# Tuning a nanobody against a DUF1330 protein

The target is a DUF1330 domain-containing protein from Pseudomonadota.

Target sequence: MSAYVVFLRERTLDAGELDTYAKEAPAAREGHDLTPLAFYDDFEVLEGPTIEGGVILRFPDMQAARAWYHSPAYQAARAHRFKGAEYRVVLLDGIDAPPAA

Starting nanobody, numbered sequentially like the target: QVQLVESGGGSVQAGGSLRLSCAASGSKIDDYLMAWFRQAPGKGREGVAVIIFGRPQLDAVKGRFTISQDNAKNTLYLQMNSLKPEDTAMYYCAAGLLDGPRLRYSEPESYNYWGQGTQVTVSS

Predicted structure:
């Protein structure tokens, strides 16, 4: 079943580090089967604390999501994201079948 | 660092069509938020069309313009159909970093790199 990684950016700490993350993250996607479904832009907080934006990434399964997240390229980029902002990031197992290619 | 050069502007009668091109160098455009903006005399820059991860967003002209990109040629396009005199403006290609501090697709402040623009003039 599809898997979803959800990012909620709670607070920016260092815009320069987020810039570095933005430059490195594209290379970390190479070789991984992921599909962005929401990527910042407009949002509305319906309940709970304020966020600054969010991202939803779809993967073919939980194993594919973990392979991307723990890849050396993504871990290197992630170091800059950790310095650049406070996020809540979760991996969710979906109940839907992956879309046909 | 990406460099952007627009082409394809010109003069056309109302109802006509034009296709704008934006040749990119220095980086792959599929790694960026890509957009076309326009600026008429005396007005601010207005977002016209946006493409992210190969998916068009923003419909400022109610389906008359189509944004696309050719990753093999590293080129962004704007197909402009059913042109009207109010479409007369300088048209700019823009590229924004993904995952930036505050990303709003229609806002010029979300874009880090800009072309010099190409003029489109639509006569009645």

Every structure here, and every rise, fall or lack of change in binding, is a computational estimate rather than a measurement.

## 1. D99V

Problem: Binder D99, in CDR3, rests against target Y21, A22, F39 and Y40. What happens if it becomes valine?

Solution: Predicted affinity decreases. V99 lies against target L18 and D19 instead, and the nanobody shifts, gaining CDR2 contacts but losing hydrogen bonds to the backbone of target F39 and D41. A branched side chain may fit poorly in the original pose.

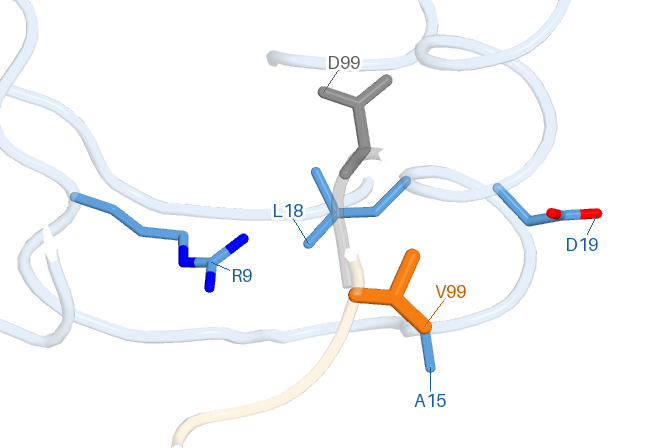
D99V near target R9, A15, L18 and D19, with the old binder overlaid on the new pose (old side chain gray, new one orange, target residues blue). Throughout, dashed lines are the polar contacts of just the one model drawn; the text goes by what most predictions agree on, which may be fewer bonds.

## 2. Q57K

Problem: Binder Q57, in CDR2, makes no lasting contact with the target. How does a lysine fare here?

Solution: Q57K is predicted to improve binding. K57 forms a salt bridge with target D41, so a long, positive side chain seems well matched to this acidic loop. This candidate becomes the parent sequence.

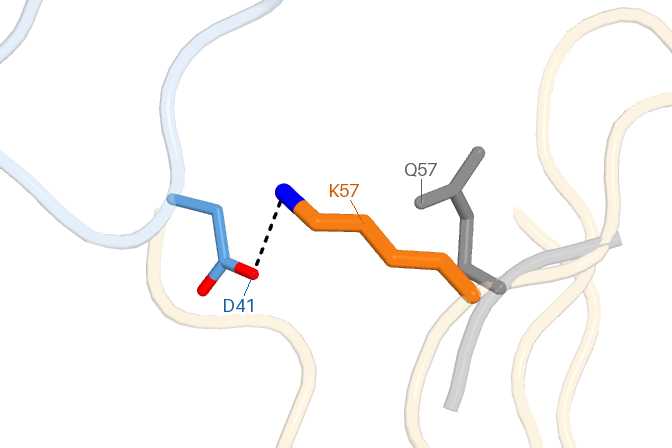
Q57K beside target D41.

## 3. L103F

Problem: In CDR3, binder L103 touches target R9 and Y40, and its backbone hydrogen-bonds to that of target D41. What does phenylalanine do?

Solution: The substitution is predicted to be deleterious. F103 meets target F39 and Y40 but gives up R9 and the backbone bond. The larger ring probably keeps the two backbones from pairing.

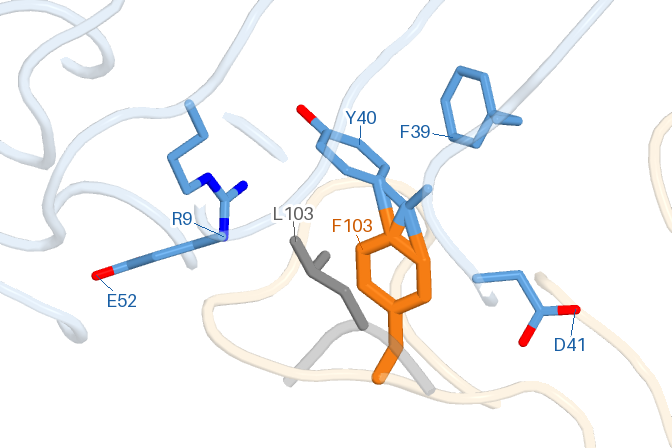
L103F among target R9, F39, Y40, D41 and E52.

## 4. R104N

Problem: Binder R104, in CDR3, forms a salt bridge with target D42. What follows from a change to asparagine?

Solution: R104N is predicted to diminish binding. The shorter, neutral side chain finds no partner, and binder L103 and Y105 lose their backbone bonds to target D41. Binder D31 also ends up near the like-charged target E30. The arginine may help hold its neighbors in place.

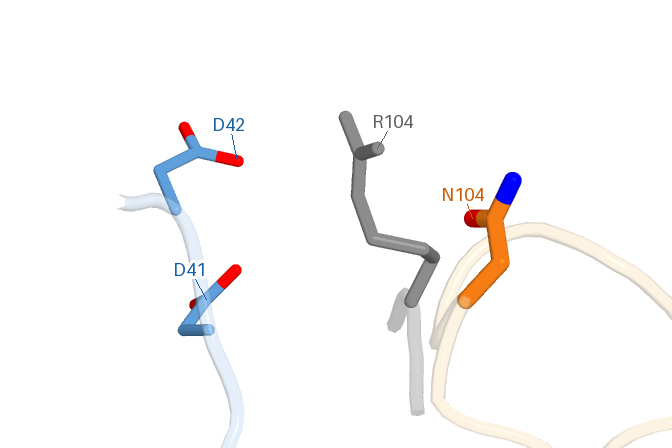
R104N near target D41 and D42.

## 5. D99N and Y105D

Problem: In the parent sequence, binder D99 bonds to target R9 and Y40, pairs with R29, and touches Y21, A22 and F39. Binder Y105, also in CDR3, lies against target D41 and hydrogen-bonds to it and to the F39 backbone. What do D99N and Y105D do together?

Solution: Predicted affinity decreases sharply. The pose moves, N99 bonds to target R9 and D19, and D105 leaves the interface. An aspartate so near the target's acidic loop is plausibly unwelcome, but the effects of the two substitutions cannot be separated.

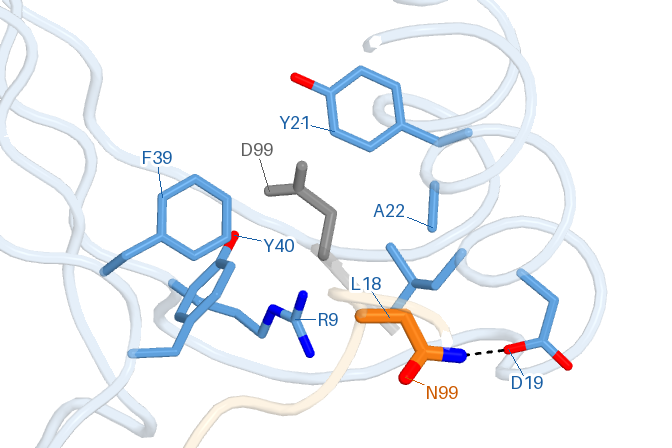
D99N with target R9, D19, Y21, F39 and Y40.

## 6. I52V and L98S

Problem: Binder I52 in CDR2 and L98 in CDR3 both press against F39, on a target strand. What is the effect of I52V with L98S?

Solution: The pair is predicted to impair binding. V52 and S98 only graze F39. Both are smaller, and serine is polar, so the aromatic ring likely loses hydrophobic cover, though either change could dominate.

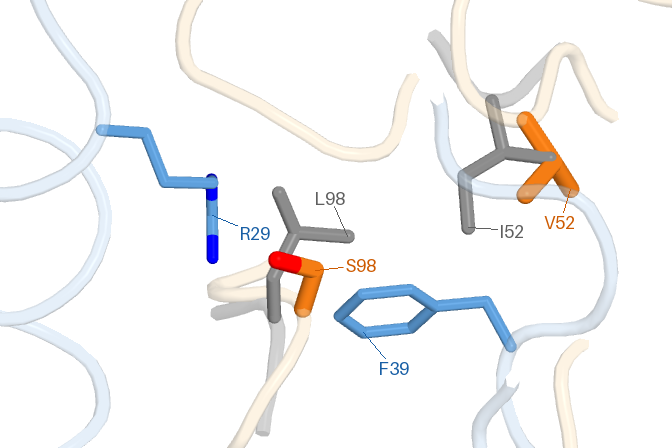
L98S and I52V near target R29 and F39.

## 7. P101Y and L103P

Problem: Binder P101, in CDR3, sits against A15, L18 and D19 on a target helix, while binder L103 contacts target R9, Y40 and the D41 backbone. How do P101Y and L103P fare?

Solution: Together they are predicted to be deleterious. Y101 just brushes target R9 and E52, and P103 loses touch with the target, although binder R102 picks up F39 and Y40. Proline has no backbone NH to donate, which may matter at 103, but neither substitution is isolated here.

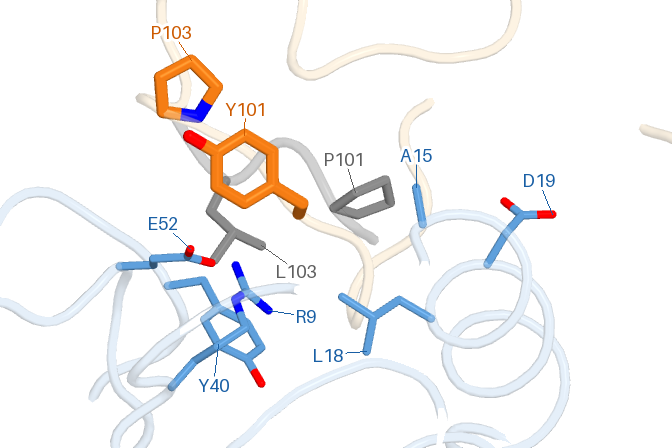
P101Y and L103P with target R9, A15, L18, D19, Y40 and E52.

## 8. L97D

Problem: Binder L97, in CDR3, leans on the target's helical K23. What happens with an aspartate next to that lysine?

Solution: L97D is predicted to impair binding severely. The model cannot place the nanobody reliably, so there are no new contacts to interpret. Leucine may be covering the greasy stem of the lysine, a job a short, charged group would do badly.

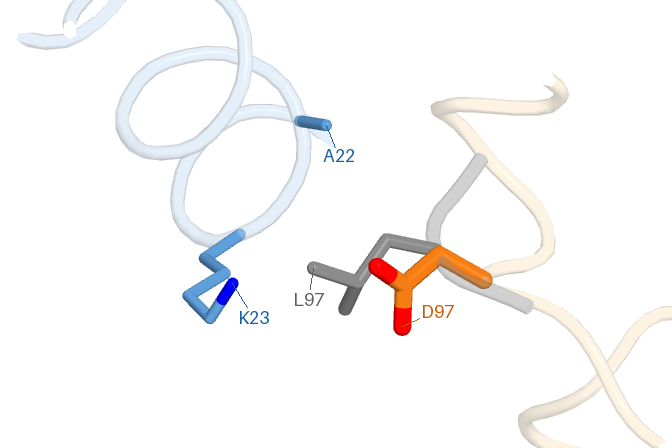
L97D near target A22 and K23.

## 9. S106K

Problem: Binder S106, in CDR3, has no regular partner on the target. What does lysine change?

Solution: The substitution is predicted to be neutral. K106 also stays clear of the target, which probably explains why its charge makes little difference. The parent sequence keeps its serine.

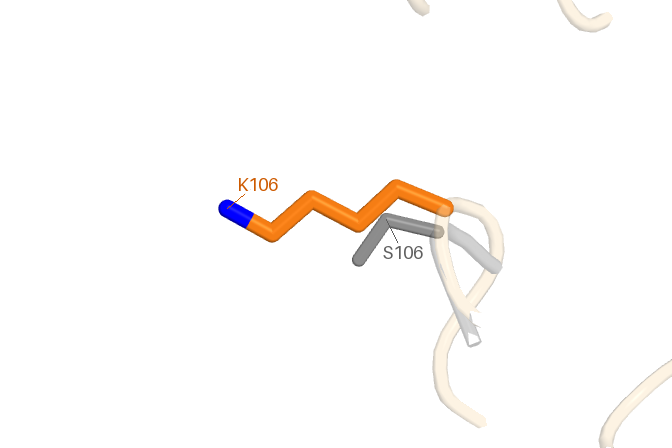
S106K, with no target residue close enough to draw.

## 10. R104E and S106R

Problem: Binder R104 pairs with target D42, while binder S106 is free. What happens when R104E and S106R move the arginine two places along?

Solution: Predicted affinity decreases steeply. R106 takes over the salt bridge to D42, but E104 makes no lasting contact, and the backbone bonds from binder L103 and Y105 to target D41 disappear. R104N lost the same bonds, suggesting that the position of the arginine matters as well as its charge.

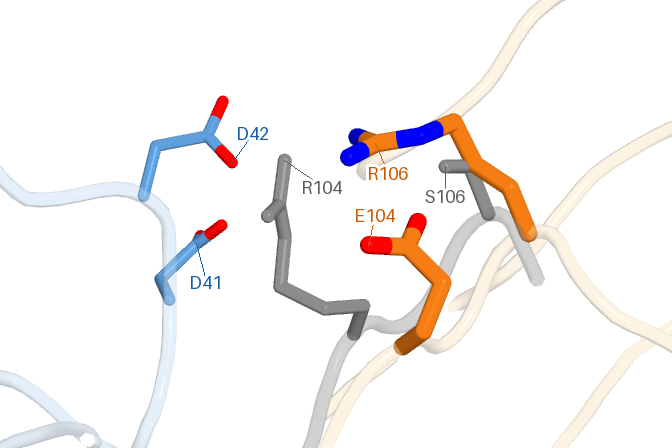
R104E and S106R near target D41 and D42.

## 11. D31W and P101F

Problem: Binder D31, in CDR1, skims target P26, and binder P101 rests on target A15, L18 and D19. What do the aromatic substitutions D31W and P101F do together?

Solution: This candidate is predicted to diminish binding. W31 spreads across target P26, R29, L34, P36, F39 and L57, while F101 keeps only A15. The pose shifts, taking binder I52 off target F39 and binder D99 and L103 off target R9. The new contacts seem not to repay that disruption, though its source is uncertain.

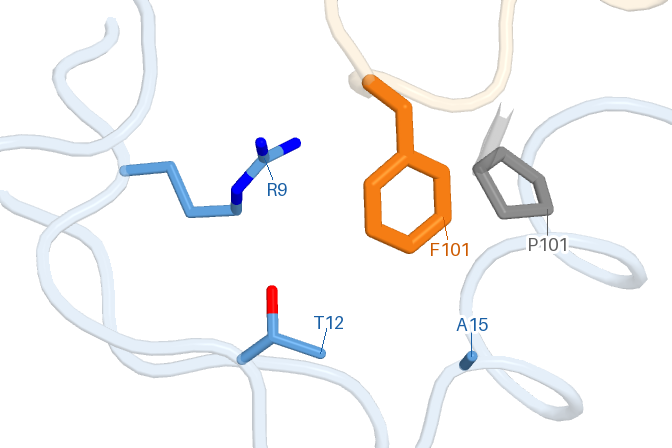
P101F near target R9, T12 and A15, with the old binder overlaid on the new pose.

## 12. Y105Q

Problem: Binder Y105 hydrogen-bonds to the target F39 backbone and both bonds to and lies against target D41. How does glutamine compare?

Solution: Y105Q is predicted to be deleterious. Q105 reproduces the tyrosine's contacts, but binder L103 loses its backbone bond to D41. The rigid ring may brace this stretch of CDR3 better than a flexible side chain can.

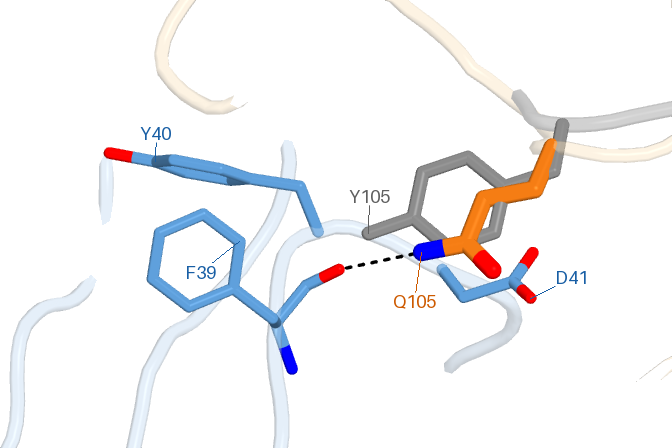
Y105Q beside target F39, Y40 and D41.

## 13. F53K

Problem: Binder F53, in CDR2, lies against target P36 and F39. What does lysine do on this strand surface?

Solution: A large decrease in affinity is predicted, and no dependable pose emerges. The likely reason is that lysine trades a ring suited to a nonpolar patch for a charge that is costly to bury, close to the positive target R29.

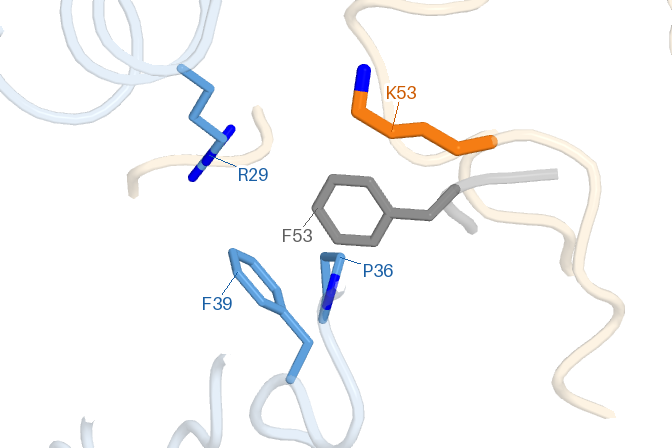
F53K near target R29, P36 and F39, with the variant overlaid on the earlier design's pose.

## 14. L58Y and D99G

Problem: Binder L58, in CDR2, makes no sustained target contact. Binder D99 engages target Y21, A22, R29, F39 and Y40, and bonds to R9 through its backbone. What comes of L58Y with D99G?

Solution: The pair is predicted to boost binding and becomes the parent sequence. Y58 stays off the target, and G99 keeps only the backbone bond to R9, so the contacts do not explain the gain. Glycine might relieve strain or spare the burial of a charge, but Y58 could also contribute indirectly.

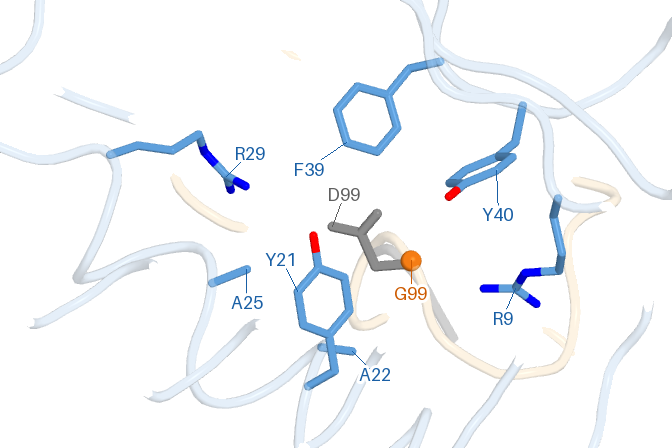
D99G with target R9, Y21, A22, R29, F39 and Y40.

## 15. L98Q and L103F

Problem: Binder L98 covers target F39, and binder L103 now touches target R9, Y40 and E52 while bonding to the D41 backbone. How do L98Q and L103F fare?

Solution: They are predicted to be strongly deleterious. Q98 and F103 make only glancing contacts, and binder G99 loses its bond to target R9. A new salt bridge from binder R102 to target D19 does not compensate. L103F was already unfavorable alone, and a polar residue over F39 may add to the cost.

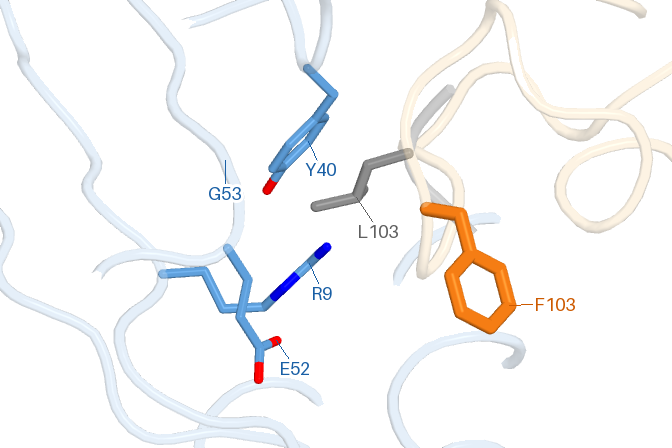
L103F near target R9, Y40, E52 and G53.

## 16. P101F

Problem: Binder P101 still rests on target A15, L18 and D19. What does P101F do by itself in the current parent sequence?

Solution: Predicted affinity increases, and the substitution is carried forward. F101 lies against target T12 and A15, and its backbone hydrogen-bonds to R9 and D19. Binder L97 also gains contact with target D19. Replacing proline frees a backbone NH, which plausibly helps. Candidate 11 had the same substitution alongside D31W and without L58Y or D99G, so its value may depend on context.

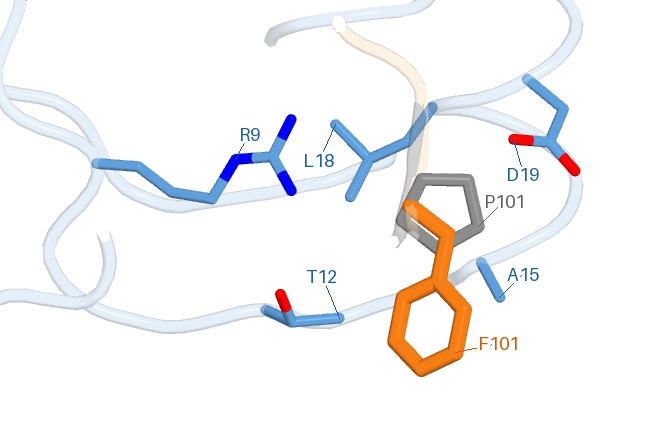
P101F among target R9, T12, A15, L18 and D19.

## 17. L98I

Problem: Binder L98 sits against target F39. What happens with its isomer, isoleucine?

Solution: Predicted affinity is essentially unchanged. I98 also covers F39, and binder F101 picks up target L18. Similar size and hydrophobicity appear to be enough here. The parent sequence retains leucine.

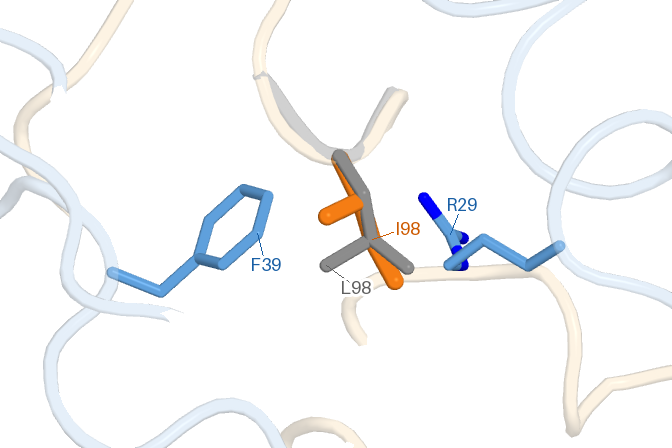
L98I near target R29 and F39.

## 18. K57H and L98I

Problem: Binder K57 forms a salt bridge with target D41, and binder L98 contacts target F39. What is the result of K57H with L98I?

Solution: The combination is predicted to impair binding. I98 still meets F39, while H57 offers D41 a hydrogen bond in place of the salt bridge. Since L98I alone was neutral, the likely cause is the change from lysine to a shorter, mostly uncharged histidine.

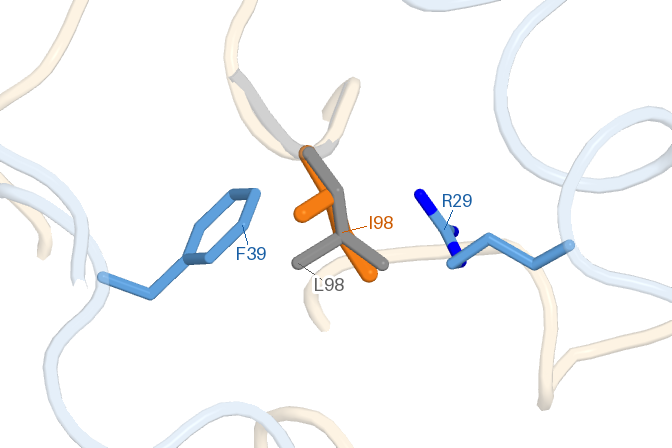
L98I with target R29 and F39.

## The resulting design

The best design overall is candidate 16, which carries Q57K, L58Y, D99G and P101F. Its interface is modelled with confidence, and it is predicted to bind far better than the starting nanobody.

Final sequence: QVQLVESGGGSVQAGGSLRLSCAASGSKIDDYLMAWFRQAPGKGREGVAVIIFGRPKYDAVKGRFTISQDNAKNTLYLQMNSLKPEDTAMYYCAAGLLGGFRLRYSEPESYNYWGQGTQVTVSS

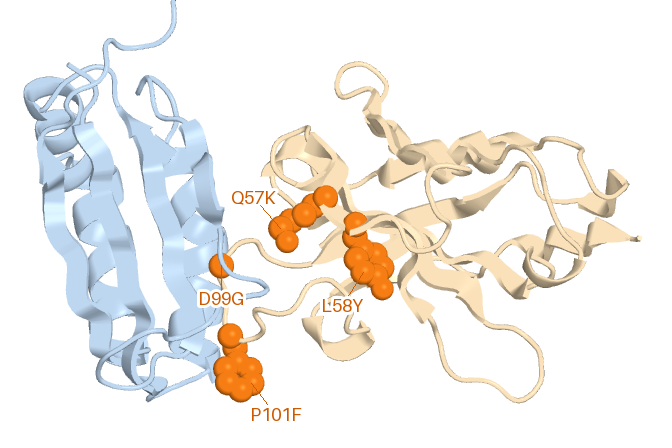
The whole final complex, with the target pale blue, the binder pale orange and the side chains that differ from the start as orange spheres.

## What this target wants from a binder

The predictions favor hydrophobic cover for target F39 and P36, supplied by binder I52, F53 and a leucine or isoleucine at 98. They also favor leucine at binder position 97, against target K23. A charge at 53 or 97 is especially costly, and candidates with a polar residue at 98 fare poorly too.

At the target's acidic loop, the predictions favor binder K57 for D41 and binder R104 for D42. Binder L103 and Y105 complete this region with backbone bonds to D41, and those bonds go missing in many of the weaker candidates. Avoid a ring at 103, a glutamine at 105, or moving the charge away from 104.

Near target R9 and the neighboring helix, the favored CDR3 sequence is G99, G100 and F101, which bonds to R9 through its backbone, although G99 was only tested together with Y58. More contacts are not necessarily better: the predictions favor substitutions that preserve the pose and its backbone hydrogen bonds over those that gain surface by shifting it.